Biochemist: The target is an extracellular protease from Cystobacterineae, possibly just one domain of it. Its sequence is MLHTTWSVHAPLPSNPLALATTVTTGLNQLSRTVYEVDVPAGKKRLQVTATRAAGQSGQFKLYVRQGSAPAVPSAVDCTADSTTLPAVCSIVDPVADKAYVMVEAVSNVSSLSLRVDALTK

The starting design, a 69-residue minibinder, is SSNGIIIIKTAKGVEVFFDAEGMSEKELREALREVLKKLKKLGYSRIEFIVPKEQLERVKRITEEIINQ

This is the structural model for those sequences.
């Protein structure tokens, strides 16, 4: 019924994302891409914004966690999805630690824009 | 160095690049159940898992436990 095969790959490089910098990417259905963000001390809000332009397609979900990458939807600091665009997810009083931002494609996502801001209010 | 899951559709199945770095056994099991459930719902029956060498034994064991339940 289900046939599985197994291969190895070299460790994949990290996907660093600078604050206040927009990246644009596409994702195949069911794929998850994780970005790493360094969060400075003294910020009041970490805001993650994901959107797609008019005429682009695809449904996606956004998961954010500080300290380690989101593995499951139930263990995240915030979440949002493409039901409303832009999809916005915030952490109040973030710690000065890495934040991990995961985008999951529910359907093929042709192009989405992702940005993280660390705000003083 | 986490890159999540990359799925590539092929003519006869799917290739799933999977990186479990930093996952607890509970998290890994839940993530694998979700991926397998979604792929089965989409009708895929042939799956090649492509994982980091140091994770192969762990990810394969848990995947096979899930499949054989």
């Amino acid at each position: 019924m289900l046939h599985t095969t197994w291969s190895v790959h070299a460790p994949l490089p990290s996907n660093p994302l600078a604050l206040a910098t927009t990246v644009t990417t596409g994702l195949n259905q069911l794929s998850r891409t994780v970005y790493e963000v360094d969060v400075p001390a003294g910020k009041k809000r970490l805001q993650v914004t994901a959107t797609r332009a008019a005429g682009q397609s695809g449904q996606f979900k956004l998961y954010v966690r500080q300290g380690s990458a989101p593995a499951v939807p139930s263990a995240v600091d915030c979440t949002a999805d493409s039901t409303t665009l832009p999809a916005v997810c915030s952490i109040v009083d973030p710690v000065a630690d890495k934040a991990y931002v995961m985008v999951e494609a529910v359907s093929n996502v042709s192009s989405l824009s992702l940005r993280v801001d660390a705000l003083t209010k | 160095s986490s890159n999540g899951i990359i799925i590539i559709k092929t003519a006869k199945g799917v290739e799933v690049f999977f990186d479990a770095e930093g996952m607890s056994e509970k998290e890994l099991r839940e993530a694998l159940r979700e991926v397998l459930k979604k792929l089965k719902k989409l009708g895929y029956s042939r799956i090649e898992f492509i994982v980091p060498k140091e994770q192969l034994e762990r990810v394969k064991r848990i995947t096979e436990e899930i499949i054989n339940q």

Where does it sit?

Structural biologist: Its third strand pairs with the target's His3 to His9 stretch, while its first strand and first helix meet the target around Leu30, Arg32 and Ala71. All structures and changes in binding here are predictions, not measurements.

Biochemist: The first candidate combines Ala31→Thr and Glu48→His. What did those binder residues touch?

Structural biologist: Ala31, in the first helix, grazes the target's Ala71 and Val72; Glu48, in the third strand, lies against Thr5 and hydrogen-bonds to Ser7. The pair ranks better and becomes the running best. Thr31 makes only glancing contacts, but His48 hydrogen-bonds to the target's Thr5 and Ser7 and reaches Trp6. That may reinforce the strand pairing, though neither replacement can be credited alone.

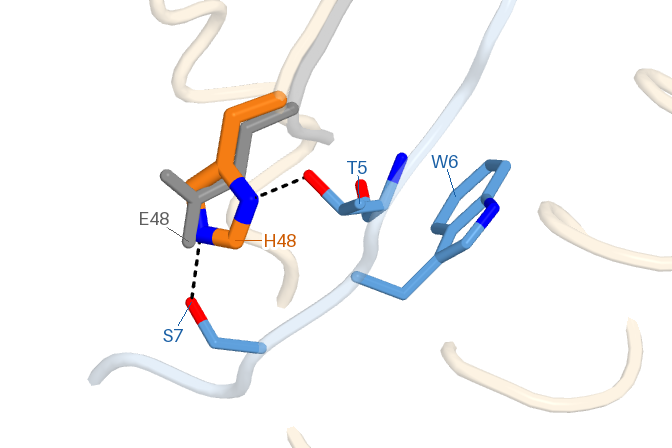
Glu48→His beside target Thr5, Trp6 and Ser7, with the old side chain gray, the new orange and the target blue. Each close-up shows one of several predicted models, with close polar atoms joined by dashes; a bond that most other predictions lack is treated as absent in the text.

Biochemist: What about Val51→Thr, in the same strand?

Structural biologist: Val51 makes backbone hydrogen bonds with the target's Ser7 and His9. The candidate ranks worse. Thr51 keeps those bonds and touches Trp6, but contacts with the target's Ala71 and Val72 loosen. Perhaps a hydroxyl suits this spot less than a methyl.

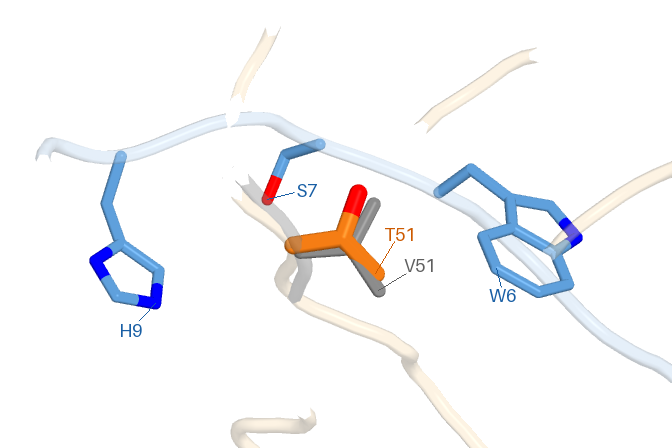
Val51→Thr with target Trp6, Ser7 and His9.

Biochemist: And Ile5→Phe, in the first strand?

Structural biologist: Ile5 rests on the target's Arg32 and pairs with its backbone. The ranking is about the same, so isoleucine stays. Phenylalanine keeps the pairing and also reaches Leu30 and Ser31, apparently to no advantage.

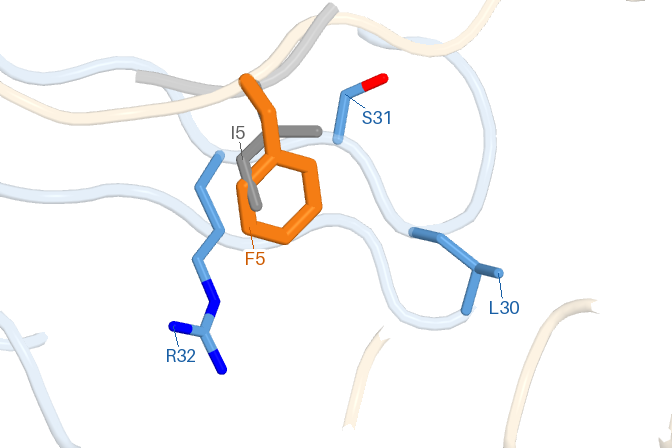
Ile5→Phe with target Leu30, Ser31 and Arg32.

Biochemist: Thr31→Val?

Structural biologist: Thr31 only brushes the target's Arg32, Ala71 and Val72. This is a predicted gain, and Val31 joins His48 in the running best. Valine settles against Arg32, probably because a methyl suits the hydrocarbon part of that side chain better than a hydroxyl does.

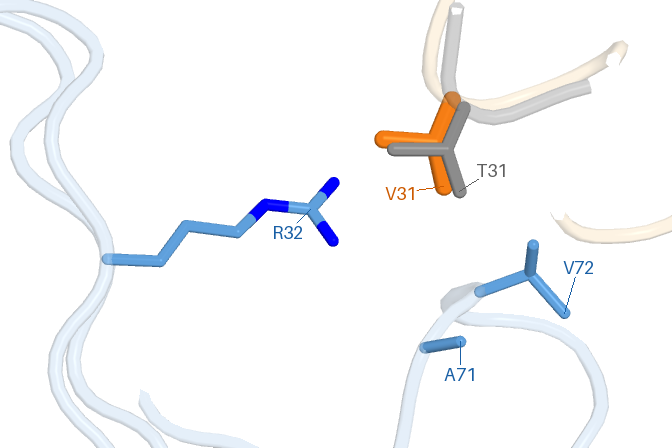
Thr31→Val with target Arg32, Ala71 and Val72.

Biochemist: How does Pro52→His fare?

Structural biologist: Pro52, in the loop after the third strand, leans on the target's Pro11. The result is a predicted loss. Histidine keeps that contact and adds a backbone hydrogen bond with His9, but the binder's Asp19 lets go of the target's Leu12. Proline's rigidity may keep this region aligned.

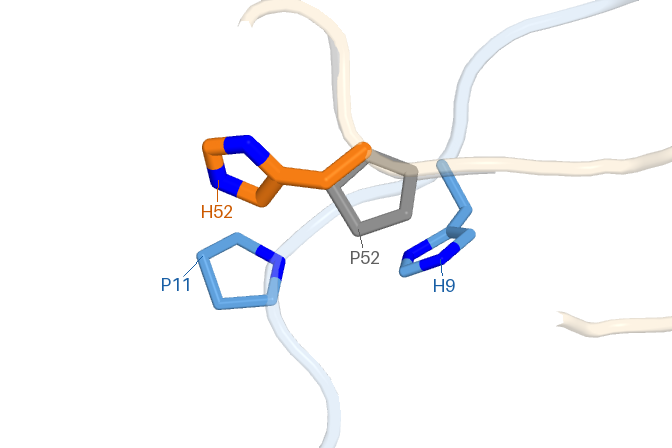
Pro52→His with target His9 and Pro11.

Biochemist: Lys40→Gln, in the first helix?

Structural biologist: Lys40 has no lasting contact with the target. The ranking hardly moves, and lysine stays. Glutamine reaches the target's Leu2, but that peripheral contact seems to add little.

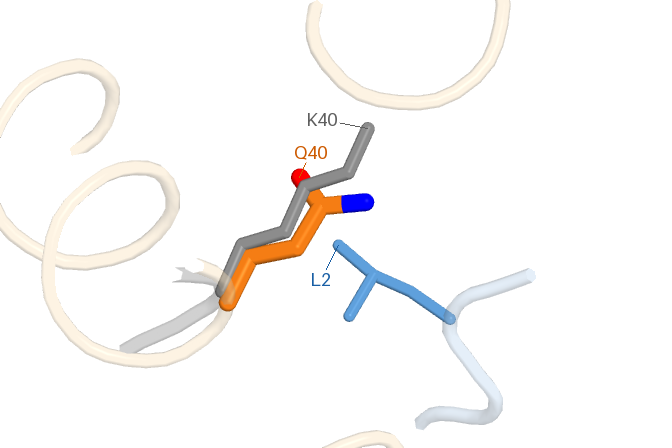
Lys40→Gln with target Leu2.

Biochemist: What happens with Asn3→Leu?

Structural biologist: In the running best, this loop asparagine hydrogen-bonds to the backbone of the target's Pro70. The candidate ranks far worse. Leucine cannot make that bond and lies against Leu12 instead, while the binder's Asp19 loses its hold there. A polar side chain probably fits this junction better.

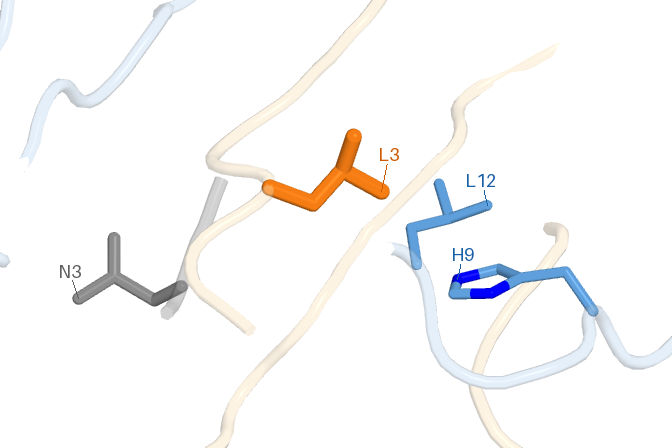
Asn3→Leu with target His9 and Leu12, the old binder overlaid on the new pose.

Biochemist: Lys53→Met, in the second helix?

Structural biologist: Lys53 lies against the target's Val8. There is no clear predicted change, so lysine remains. Methionine makes the same contact, suggesting that the hydrocarbon chain matters more than the charge.

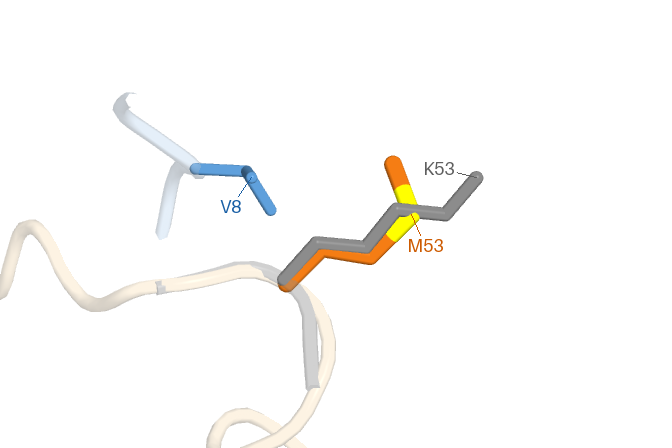
Lys53→Met with target Val8.

Biochemist: Back in the first strand, Ile5→Pro?

Structural biologist: Ile5 still pairs with and rests on the target's Arg32. The predicted loss is large, and no reliable binding position emerges. Proline lacks the backbone NH used in strand pairing, which could explain why it is costly where phenylalanine is tolerated.

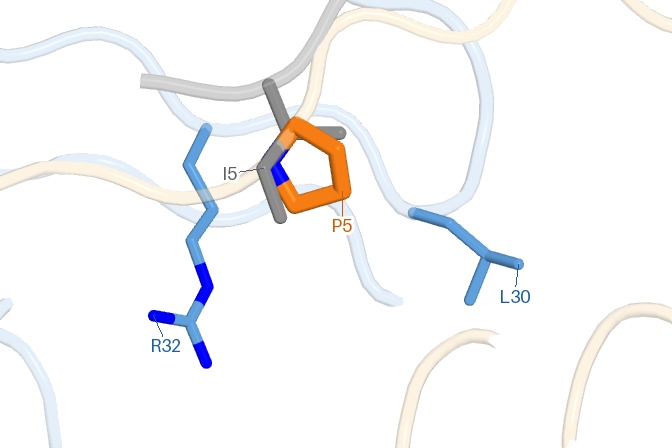
Ile5→Pro overlaid on the earlier design's pose, with target Leu30 and Arg32.

Biochemist: Ile50→Glu?

Structural biologist: Ile50, in the third strand, covers the target's Val8 and His9. The candidate ranks about level and is not kept. Glutamate retains only His9, while the binder's Ser2 gains backbone pairing with the target's Leu12. A hydrophobic side chain seems dispensable here.

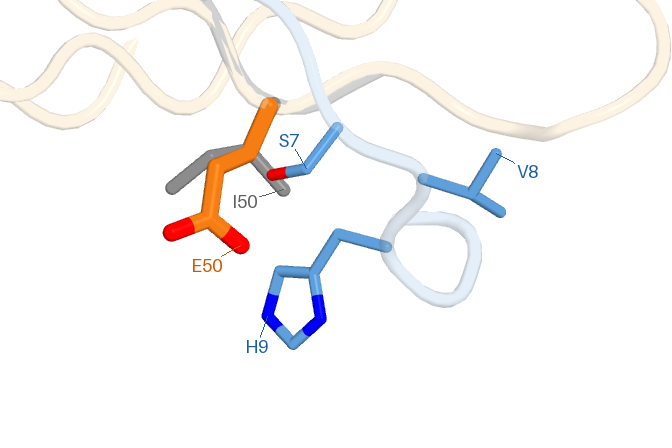
Ile50→Glu with target Ser7, Val8 and His9.

Biochemist: And Leu56→Asp?

Structural biologist: Leu56 is among the second-helix residues surrounding the target's Trp6. This one ranks worse. Aspartate leaves the ring and touches Val8; a short, charged side chain is presumably poor cover for tryptophan.

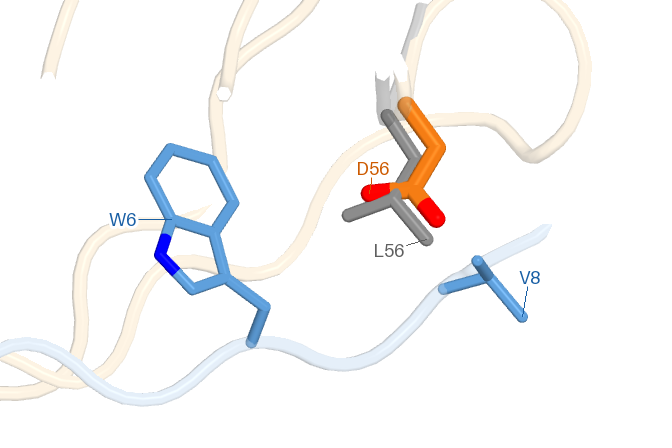
Leu56→Asp with target Trp6 and Val8.

Biochemist: What about Ile50→Asp together with Pro52→His?

Structural biologist: Ile50 meets the target's Val8 and His9, and Pro52 its Pro11. Together they give a large predicted loss. The binder takes a different pose, with both new residues hydrogen-bonding to the target's His3. His52 already costs something alone, and aspartate, a poor strand former, may compound that by unsettling the pairing.

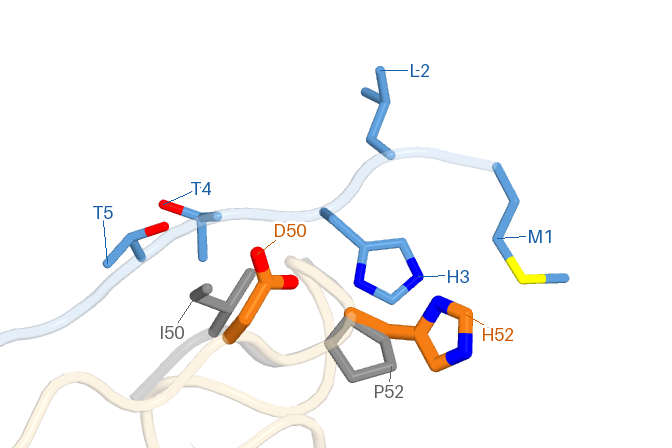
Ile50→Asp and Pro52→His with target Met1 through Thr5, the old binder overlaid on the new pose.

Biochemist: Met23→Tyr?

Structural biologist: Met23 sits in a loop against the target's Ala71. The prediction is essentially unchanged, so methionine stays. Tyrosine keeps that contact, and gains and losses elsewhere may cancel.

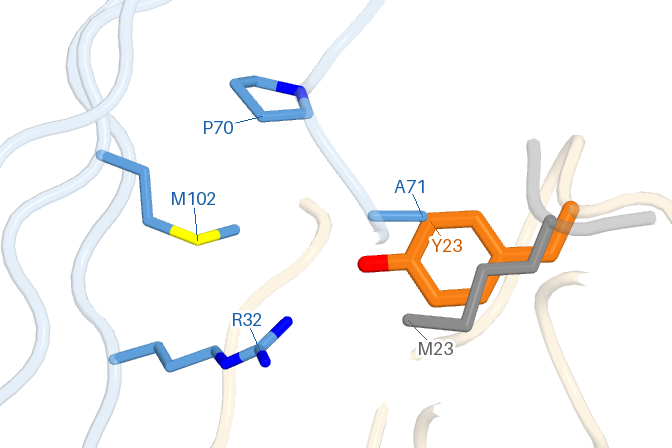
Met23→Tyr with target Arg32, Pro70, Ala71 and Met102.

Biochemist: And Glu27→Tyr, in the first helix?

Structural biologist: Glu27 lies against the target's Ala71 and Val72. The candidate ranks far worse, with no dependable pose to inspect. The ring may be too bulky. Charge could also matter, since Glu27 forms a salt bridge with the target's Arg65 in the starting design, though not in the running best.

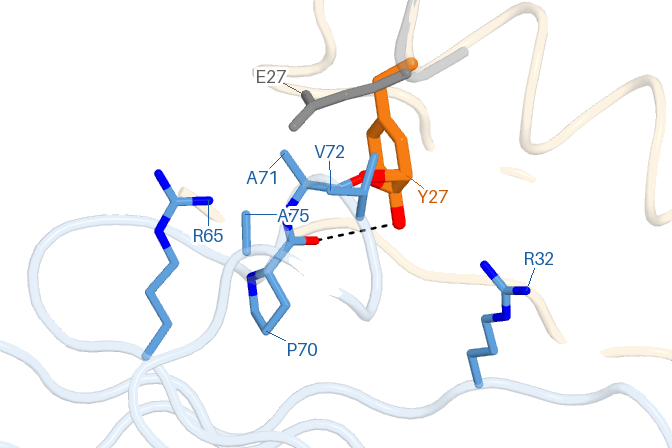
Glu27→Tyr with target Arg32, Arg65, Pro70, Ala71, Val72 and Ala75.

Biochemist: Ser45→Thr with Pro52→His?

Structural biologist: Ser45, in the loop before the third strand, pairs with the backbone of the target's His3; Pro52 rests on Pro11. The combination brings a predicted loss. Both contacts survive, but the binder's Asp19 again releases the target's Leu12. This resembles His52 alone, so histidine is the likelier cause.

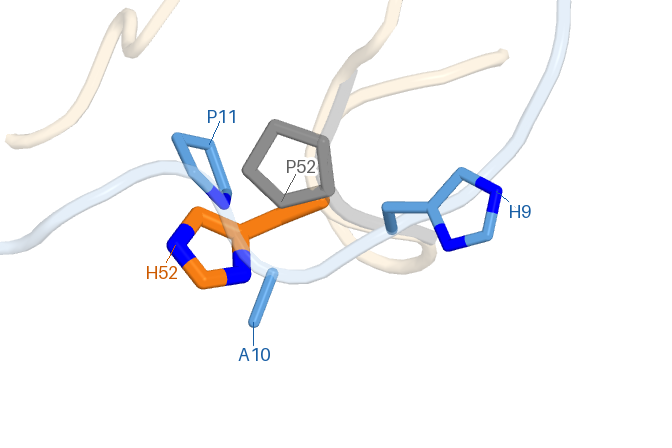
Pro52→His with target His9, Ala10 and Pro11.

Biochemist: Phe17→Met, in the second strand?

Structural biologist: Phe17 lies against the target's His9. Replacing it ranks far worse. Methionine touches both His9 and Leu12, yet contacts along the target's Pro70 to Val72 loop weaken. The flat, rigid ring may suit histidine and steady the binder in a way a flexible chain cannot.

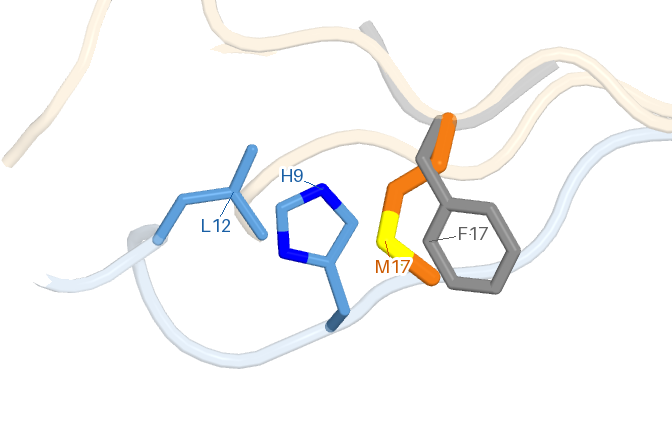
Phe17→Met with target His9 and Leu12.

Biochemist: Which design comes out on top?

Structural biologist: The one carrying Val31 and His48. It ranks far better than the start, with a confidently predicted interface. Its sequence is SSNGIIIIKTAKGVEVFFDAEGMSEKELREVLREVLKKLKKLGYSRIHFIVPKEQLERVKRITEEIINQ

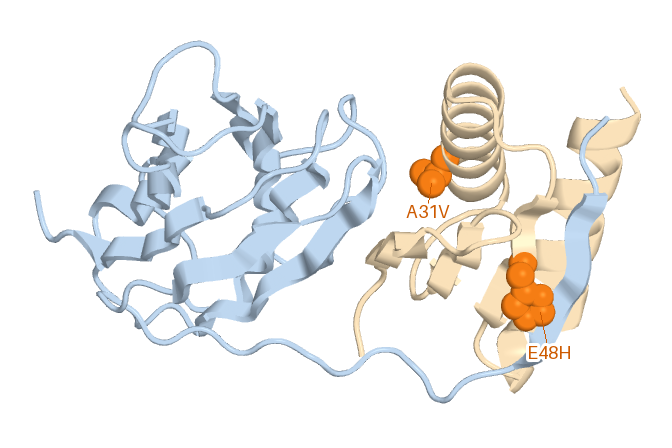
The final complex, with the target pale blue, the binder pale orange and side chains that differ from the start as orange spheres.

Biochemist: So what does this target want from a binder?

Structural biologist: The predictions favor backbone pairing on two fronts: binder residues 45 to 51 along the target's His3 to His9, and binder residue 5 against its Arg32. They favor hydrophobic cover for the target's Trp6, including Leu56, and a small nonpolar side chain at 31 against Arg32. On the binder they also favor aromatic Phe17, rigid Pro52, Val51, and polar Asn3 and Glu27. His48 fits well beside the target's Thr5 and Ser7, though its own share is uncertain.

Binder positions 23, 40 and 53 tolerate the replacements tried, as do 5 with phenylalanine and 50 with glutamate. The predictions argue against proline in the pairing strand at 5, leucine at 3, methionine at 17, tyrosine at 27, threonine at 51, aspartate at 56, and histidine at 52, especially alongside Asp50. An added contact is not enough when established ones loosen elsewhere.